# Edits to an antibody Fv against a UBP-type domain-containing protein

Target, UBP-type domain-containing protein (residues given without a prefix): MAKVVGIGPNPALDQHLALVREVVPRTPQGCEECLITGTPWLHLRLCLTCGHVGCCDSSPMKHASKHAHAVRHPIARSFEPGETWRWCYVHQAYV

Starting Fv (heavy chain H: and light chain L:, each numbered sequentially): VH: EVQLVQSGAEVKKPGSSVKVSCKASGYNSSGLIISWVRQAPGQGLEWMGVILIAYGLTNYAQKFQGRVTITADESTSTAYMELSSLRSEDTAVYYCARRVFGGEDRAWYWGQGTLVTVSS VL: NFMLTQPHSVSESPGKTVTISCTRSSGDIGDVYVQWYQQRPGSAPTTVIYESNKRPSGVPDRFSGSIDSSSNSASLTISGLKTEDEADYYCQSPDEDTDGWVFGGGTKLTVL

Folding the sequences together gives this model.
């Protein structure tokens, strides 16, 4: 699947990058909440502040964006094999 | 095969606590998820909460938040549900159910149930 | 928050087919997995359908599950009814707001 290259803020200027840490994925096998409840996900995201693994906004439950807003951890990366891009949920842009 | 065996029936007084155990044996517990459900006499099923044992992650039904604590001892493959501040309406059969994430069989399998009677 | 609504009771003769409905009041039932549980009197529930349409090992293929998006409902269908199928049946799905379980109210199946 081809990545969409969007116009977003300069990554060096996104102040939310100050919240990025070295993290260990909390549930490497899937979306934390979906694993507990047995709900499906499409793609996974890794919270770069605390290691939460959640399902993407194309998934029914959208756990990654819910997590980002609930605990104010706006920076996540793709947790799909071979993908390294990062996303800011506040700016809705790659960073 | 994972088998679930729950602790025996209990009679409790109002205001006390109960701790029900659920031992899962016969299978690797690294992917075990244990859910707790109760059923009052003549009533339907009511979800109380869940634990993902490998990571110690819990989620509780709002109705029981503050009264229920779900824990696990991974070395004995045993989950526990403790309900505090008991009232007569907490009289019910308490079930554990398990699922294993990963693999082919992702169904929930249920323990035999534990009757908890709360009376003065 | 939503409700799962099941008929209170259904009945049918041995050898016939029955369908038990489970209607979700809000949110798309097709976005979640639905489980079905059988409970005989005095016994623990047992799972007869998981992930909306899959059978655990040991559950006969006369039990099937389906989703109807137009009515926002799940259905449990039991063909070739046997007297041993007489039980209460509960549907269950997750709540997207709490990530908890929601059960239907249960359906008493009588096999006449």
């Amino acid at each position: 699947m081809a990545k969409v290259v969007g116009i977003g803020p300069n990554p060096a200027l996104d102040q939310h990058l100050a919240l990025v840490r070295e993290v260990v994925p909390r549930t490497p096998q899937g979306c934390e909440e979906c694993l507990i409840t047995g709900t499906p996900w499409l793609h996974l995201r890794l919270c770069l502040t605390c290691g939460h693994v959640g399902c993407c906004d194309s998934s029914p439950m959208k756990h990654a964006s819910k997590h980002a807003h609930a605990v104010r951890h706006p920076i996540a990366r793709s947790f799909e094999p071979g993908e390294t891009w990062r996303w800011c949920y506040v700016h809705q842009a790659y960073v | 095969e994972v088998q679930l065996v729950q602790s025996g029936a209990e009679v409790k007084k109002p205001g006390s606590s109960v701790k029900v155990s659920c031992k899962a044996s016969g299978y690797n517990s690294s992917g075990l998820i244990i859910s707790w459900v109760r059923q009052a006499p003549g009533q339907g099923l009511e979800w109380m909460g869940v634990i993902l044992i490998a990571y110690g992650l819990t989620n509780y039904a709002q109705k029981f938040q503050g009264r229920v604590t779900i824990t696990a001892d991974e070395s004995t493959s045993t989950a526990y549900m403790e309900l505090s501040s008991l009232r007569s309406e907490d009289t019910a059969v308490y079930y554990c159910a398990r699922r294993v994430f990963g693999g082919e069989d992702r169904a929930w399998y249920w323990g035999q149930g534990t009757l908890v009677t709360v009376s003065s | 928050n939503f409700m799962l609504t099941q008929p209170h009771s259904v009945s049918e003769s041995p050898g016939k087919t029955v369908t038990i409905s489970c209607t979700r009041s809000s949110g798309d039932i097709g976005d979640v997995y639905v489980q079905w549980y059988q409970q005989r009197p005095g016994s623990a529930p047992t799972t007869v359908i998981y992930e909306s349409n899959k059978r655990p090992s040991g559950v006969p293929d006369r039990f099937s599950g389906s989703i109807d998006s137009s009515s926002n409902s799940a259905s449990l269908t039991i063909s070739g009814l046997k007297t041993e199928d007489e039980a209460d049946y509960y549907c269950q799905s997750p709540d997207e707001d709490t990530d908890g379980w929601v059960f239907g109210g249960g359906t008493k199946l009588t096999v006449l």

All structures and changes in binding described here are computed predictions, and none has been checked by experiment.

## Trial 1: H:Leu52Thr, H:Arg99Leu and H:Trp108Phe

Together these edits have a strongly negative predicted effect against the starting design, which is the first reference. In that design H:Leu52 lies against target Ile36, H:Trp108 grazes it, and H:Arg99 hydrogen-bonds to the backbone of Leu35. The variant cannot be placed reliably on the target. A leucine side chain cannot make arginine's bond, a plausible cost, but the three effects are not separated.

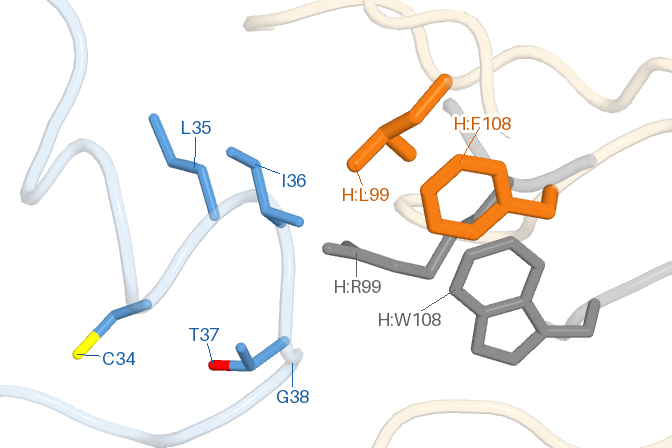
H:Arg99Leu and H:Trp108Phe beside target Cys34 to Gly38, with old side chains gray, new ones orange and target residues blue. Throughout, dashed lines are the polar contacts of just the one model drawn; a bond that most other predictions lack is treated as absent in the text.

## Trial 2: H:Phe101Asp

The predicted effect of H:Phe101Asp is strongly negative. The reference rests this CDR-H3 ring on target Gln29 and Leu35, whereas the variant has no dependable bound structure. Aspartate probably offers too little nonpolar surface and is costly to strip of water beside a leucine.

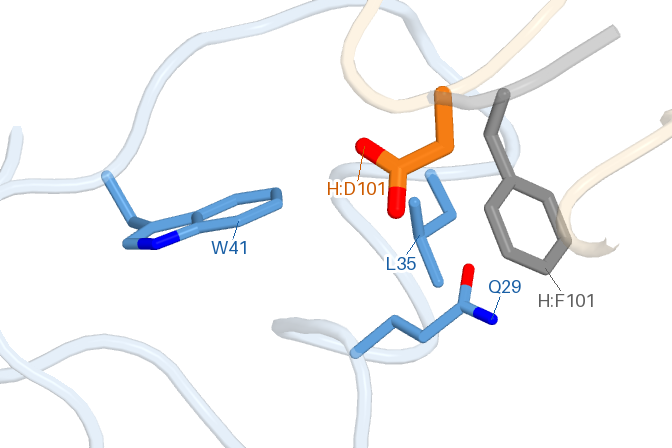
H:Phe101Asp with target Gln29, Leu35 and Trp41.

## Trial 3: L:Pro94Val

L:Pro94Val has a large positive predicted effect, and the variant becomes the reference. Proline in CDR-L3 touches target Thr37 and Thr39; valine keeps only Thr37, while L:Val32 moves from Met61 to Thr39. H:Ile33 now meets Ile36, and H:Arg99 adds a hydrogen bond to that residue's backbone, although H:Tyr55 leaves Pro28 and L:Asp99 leaves Glu33. The benefit seems to come from a better seating of both chains on the helix bearing Ile36 and Thr37.

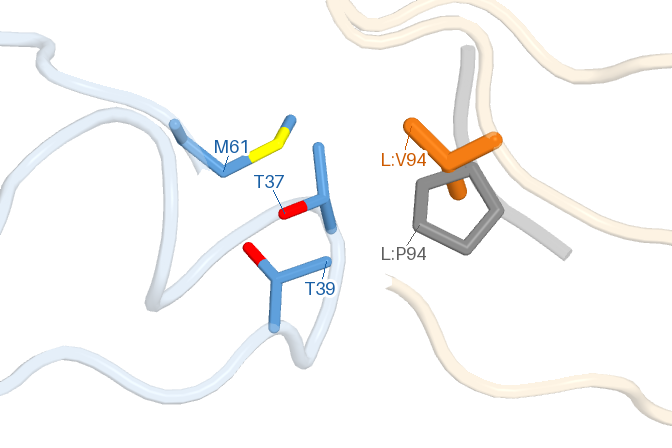
L:Pro94Val with target Thr37, Thr39 and Met61.

## Trial 4: H:Phe101Trp

For H:Phe101Trp the predicted effect is negative. Tryptophan covers target Gln29 and Leu35 as phenylalanine does. H:Leu52 gains Leu35 and L:Asp99 regains Glu33, but H:Ile33 loses Ile36. The larger ring may shift the fit around the helix, and the added contacts evidently do not compensate.

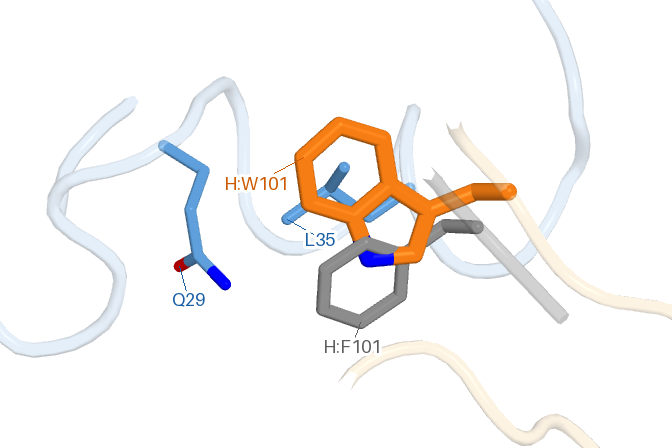
H:Phe101Trp with target Gln29 and Leu35.

## Trial 5: H:Trp108Gln

H:Trp108Gln is about neutral in its predicted effect, so the reference stands. This CDR-H3 tryptophan only grazes target Ile36, and glutamine makes no lasting contact. Contacts with Pro28 and Glu33 return elsewhere as H:Ile33 leaves Ile36. The ring appears to contribute little to recognition.

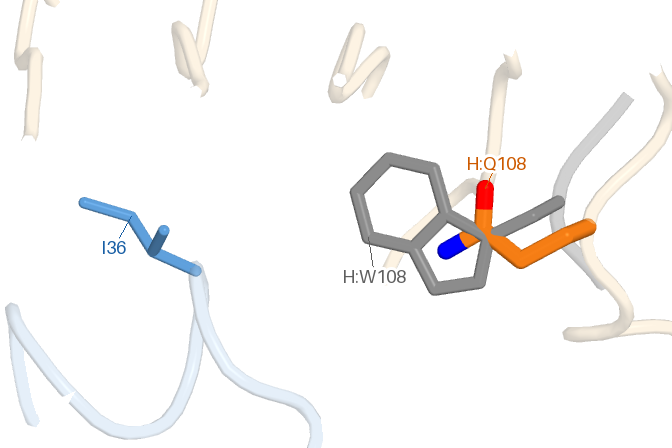
H:Trp108Gln with target Ile36.

## Trial 6: H:Ile33Asp, L:Tyr33Leu and L:Asp95Ile

The predicted effect of this combination is strongly negative. In the reference, H:Ile33 of CDR-H1 meets target Ile36, L:Tyr33 of CDR-L1 lies on Pro40, and L:Asp95 brushes Met61. No trustworthy complex emerges for the variant. A charge beside Ile36 and the loss of a ring against proline are both plausible penalties.

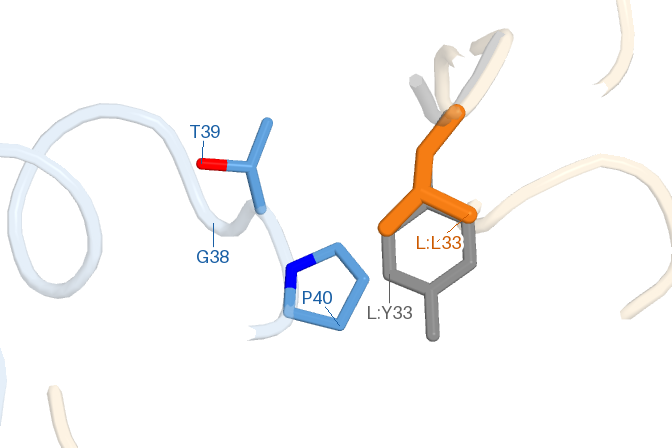
L:Tyr33Leu, laid onto the reference's pose, with target Gly38, Thr39 and Pro40.

## Trial 7: L:Val94Ala

Shortening the side chain by L:Val94Ala has a large negative predicted effect. Valine sits against target Thr37, whereas alanine scarcely reaches Thr37 or Thr39. The heavy chain also loses both links to Ile36 that arrived with valine, the H:Ile33 contact and the H:Arg99 hydrogen bond. This suggests that valine's branched bulk helps position the whole Fv.

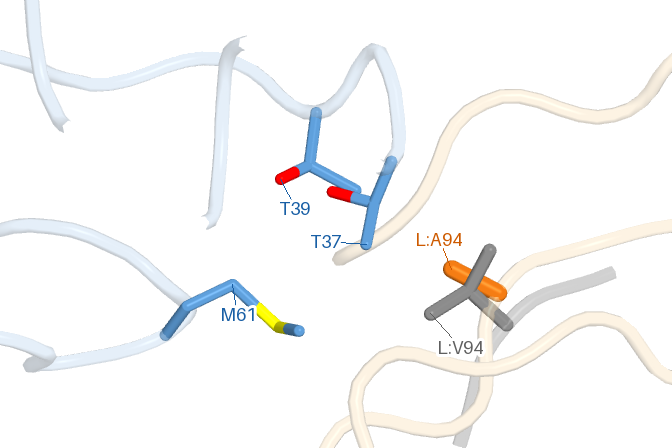
L:Val94Ala with target Thr37, Thr39 and Met61.

## Trial 8: H:Leu52Phe, L:Tyr33Thr and L:Glu96Gln

These edits give a negative predicted effect. In CDR-H2, H:Phe52 meets target Leu35 where leucine meets Ile36. L:Thr33 only skims Gly38 and Pro40, while L:Gln96 preserves glutamate's contacts with Met61 and Lys66. H:Phe101 gains Trp41, but H:Ile33 and H:Arg99 release Ile36. Poorer coverage of Ile36 and Pro40 could account for the result.

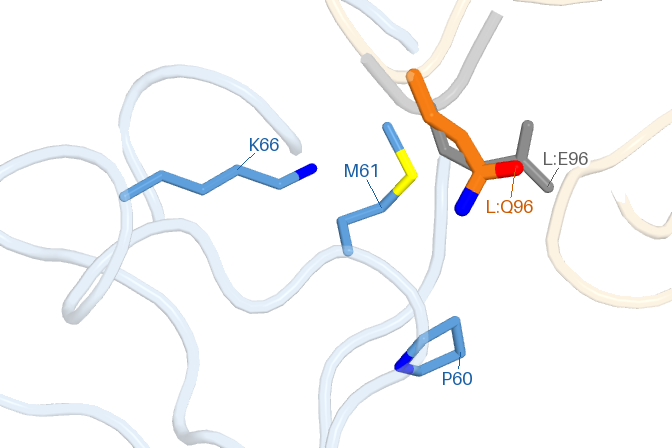
L:Glu96Gln with target Pro60, Met61 and Lys66.

## Trial 9: L:Trp101Phe

The predicted effect of L:Trp101Phe is positive, and the edit joins the reference. Tryptophan at this CDR-L3 position has no stable contact with the target, yet the smaller phenylalanine settles against Thr37, and L:Asp99 trades Thr37 for Glu33. A compact ring probably fits beside the threonine more easily than an indole does.

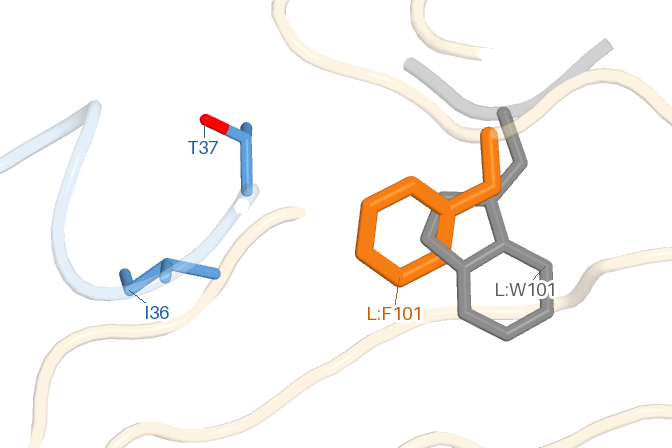
L:Trp101Phe with target Ile36 and Thr37.

## Trial 10: H:Arg99Phe, L:Glu96Trp and L:Asp99Thr

A strongly negative predicted effect follows from this set. All three original residues make hydrogen bonds: H:Arg99 to the backbone of target Leu35 and Ile36, L:Glu96 through its own backbone to Lys66, and L:Asp99 to His63. The variant's position on the target is uncertain, so the loss of polar anchors is only a likely explanation.

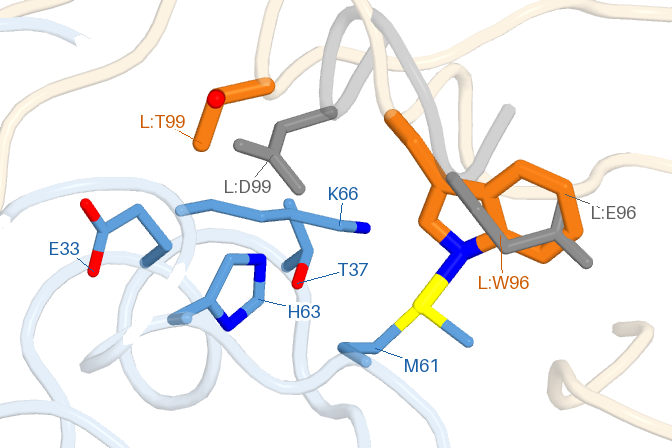
L:Asp99Thr and L:Glu96Trp with target Glu33, Thr37, Met61, His63 and Lys66.

## Trial 11: H:Ile33Val, H:Ala54Lys and H:Gly102Leu

The joint predicted effect is positive, and all three edits pass into the reference. H:Val33 retains the contact with target Ile36. Where alanine and glycine make no lasting contact, H:Lys54 in CDR-H2 hydrogen-bonds to Gln29 and H:Leu102 in CDR-H3 leans on it. Reaching this loop residue from two CDRs plausibly helps, though no single edit can be credited.

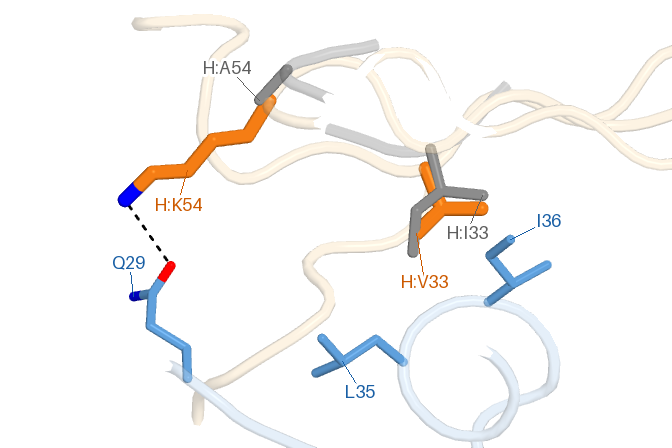
H:Ile33Val and H:Ala54Lys with target Gln29, Leu35 and Ile36.

## Trial 12: L:Asp31Ile, L:Val94Glu and L:Phe101His

For these light-chain edits the predicted effect is negative. L:Ile31 remains as marginal to target Pro60 as aspartate is. Of the two positions that press on Thr37, L:Glu94 now hardly touches it and L:His101 disengages. L:Tyr33 gains Thr39, but polar replacements seem to serve poorly around Thr37, whose methyl group offers a nonpolar surface.

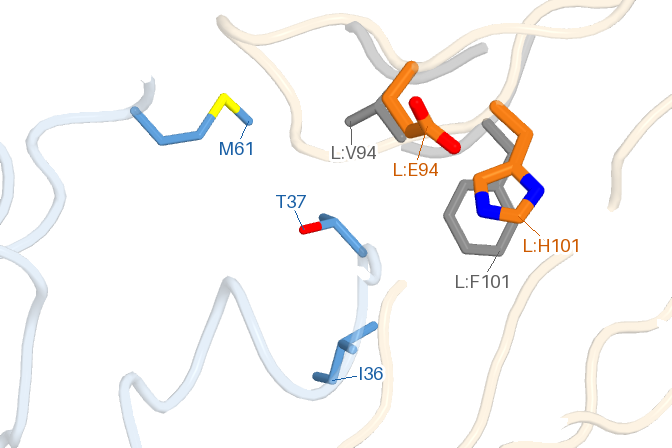
L:Val94Glu and L:Phe101His with target Ile36, Thr37 and Met61.

## Trial 13: H:Arg99Pro

On its own, H:Arg99Pro has a strongly negative predicted effect. Arginine bonds to the backbone of target Leu35 and Ile36 near the end of the helix, where carbonyl groups typically lack helical partners. Proline can donate no hydrogen bond and makes no stable contact. H:Lys54 and H:Phe101 also lose Gln29, and L:Val32 loses Thr39, so proline may distort CDR-H3 as well as remove an anchor.

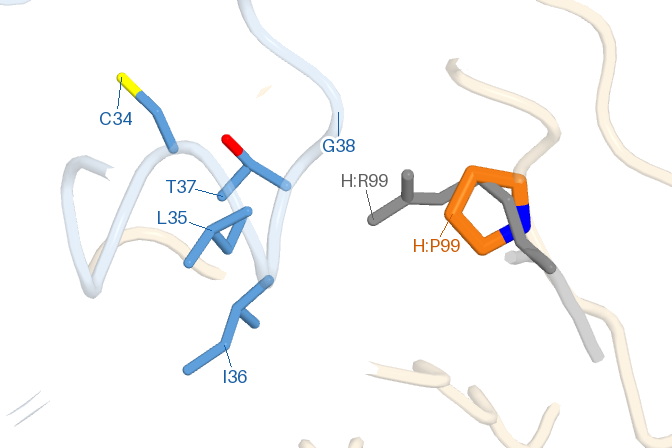
H:Arg99Pro with target Cys34 to Gly38.

## Trial 14: L:Glu96Thr

The predicted effect of L:Glu96Thr is roughly neutral, and the reference keeps glutamate. Both residues lie against target Met61 and hydrogen-bond to Lys66. That bond uses the binder's backbone, which probably explains why the side chain can lose length and charge at little cost.

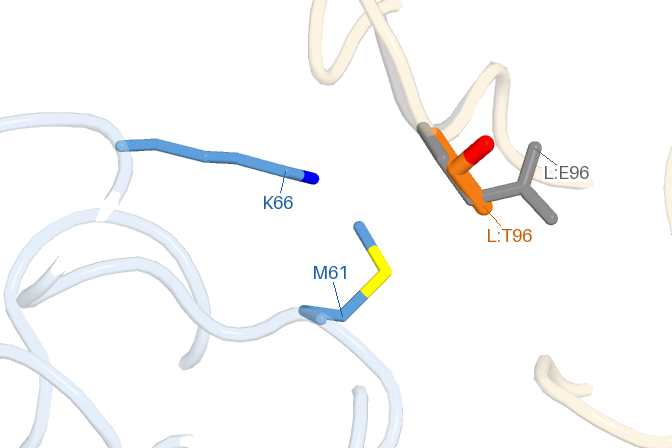
L:Glu96Thr with target Met61 and Lys66.

## Trial 15: H:Leu52Thr, H:Lys54Gln and L:Glu96Gln

In combination, the predicted effect is negative. H:Leu52 spans target Leu35 and Ile36 in the reference, but threonine reaches only Ile36. H:Gln54 merely brushes Gln29, without lysine's hydrogen bond. L:Gln96 keeps the existing contacts and adds a bond to the backbone of Pro60, apparently too little to offset the CDR-H2 losses.

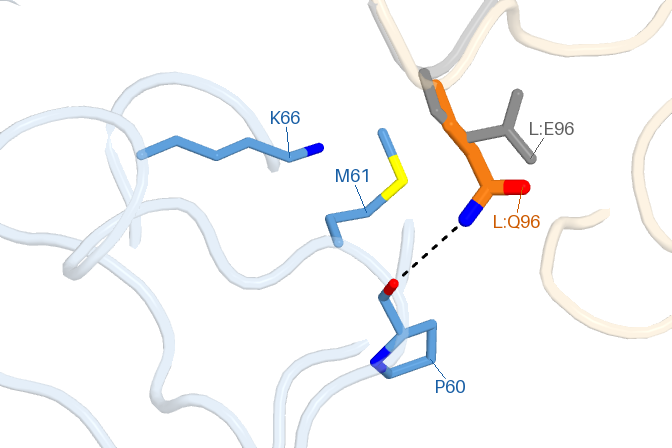
L:Glu96Gln with target Pro60, Met61 and Lys66.

## Trial 16: H:Leu52Glu, L:Tyr33Lys and L:Phe101Ile

These edits carry a large negative predicted effect. H:Glu52 loses target Leu35 and scarcely meets Ile36, L:Lys33 gives up Pro40, and L:Ile101 gives up Thr37. H:Tyr55 picks up Leu35, but H:Phe101 leaves Gln29 and L:Val32 leaves Thr39. The penalty probably reflects nonpolar contact lost at several sites at once.

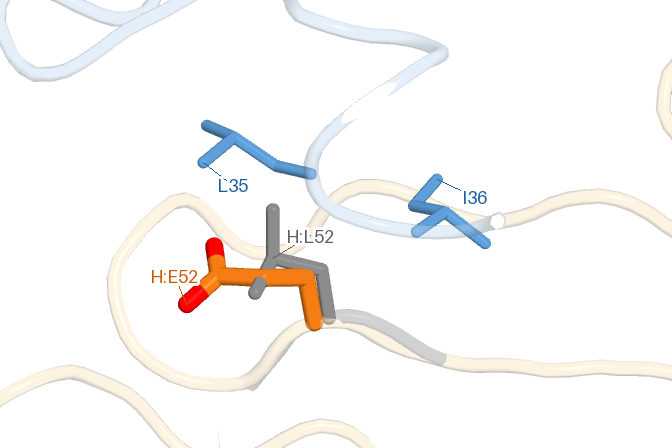
H:Leu52Glu with target Leu35 and Ile36.

## Trial 17: H:Lys54Glu, H:Val100His and H:Phe101Trp

The predicted effect of the three is strongly negative. H:Glu54 loses the hydrogen bond to target Gln29, H:His100 is as uninvolved as valine, and H:Trp101 still covers Gln29 and Leu35. Tryptophan alone is unfavorable in an earlier reference, and the lost bond may add to that cost.

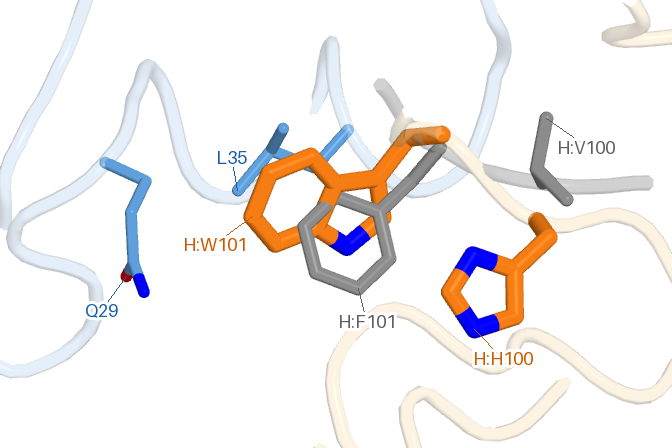
H:Phe101Trp and H:Val100His with target Gln29 and Leu35.

## Trial 18: H:Val50Glu

H:Val50Glu produces a large negative predicted effect. Both side chains touch target Ile36 from CDR-H2, but with glutamate present H:Arg99 loses its bond to the Leu35 backbone. A carboxylate is probably expensive to bury against isoleucine and may also divert the arginine. A contact can thus persist even when its chemistry is unsuitable.

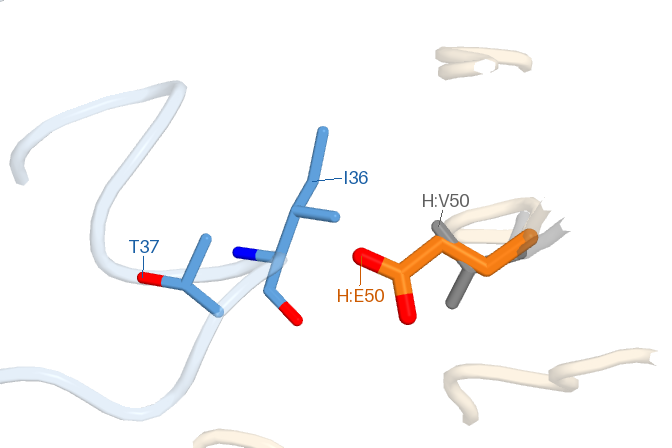
H:Val50Glu with target Ile36 and Thr37.

## The resulting design

The best design is the variant from trial 11, carrying H:Ile33Val, H:Ala54Lys, H:Gly102Leu, L:Pro94Val and L:Trp101Phe. Their combined predicted effect relative to the start is strongly positive, and the interface is modelled with confidence.

Its sequence: VH: EVQLVQSGAEVKKPGSSVKVSCKASGYNSSGLVISWVRQAPGQGLEWMGVILIKYGLTNYAQKFQGRVTITADESTSTAYMELSSLRSEDTAVYYCARRVFLGEDRAWYWGQGTLVTVSS VL: NFMLTQPHSVSESPGKTVTISCTRSSGDIGDVYVQWYQQRPGSAPTTVIYESNKRPSGVPDRFSGSIDSSSNSASLTISGLKTEDEADYYCQSVDEDTDGFVFGGGTKLTVL

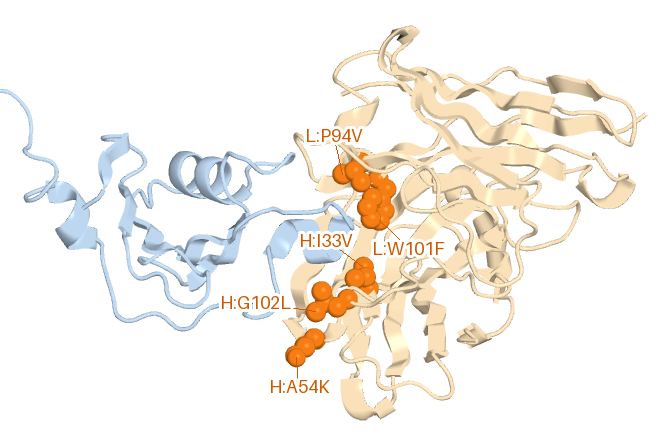
The whole complex, with the target pale blue, the binder pale orange and side chains that differ from the start as orange spheres.

## What this target wants from a binder

The predictions favor a close nonpolar fit around target Leu35, Ile36 and Thr37. Aliphatic side chains at H:33, H:50 and H:52 surround Ile36, phenylalanine at H:101 covers Leu35, and valine at L:94 with phenylalanine at L:101 holds Thr37. Arginine at H:99 anchors the same helix through its backbone.

Around this core, the favored design engages Gln29 with a long hydrogen-bond donor at H:54 and leucine at H:102, whose benefit is seen only in a group of edits. It also keeps tyrosine at L:33 on Pro40 and aspartate at L:99 on His63, neither tested alone. Threonine at L:96 and glutamine at H:108 are tolerated.

The predictions disfavor carboxylates against Leu35 or Ile36, replacement of H:Arg99, proline or alanine at L:94, and tryptophan at position 101 of either chain. Near this helix, matching a side chain's size and shape to its site appears to matter more than adding bulk.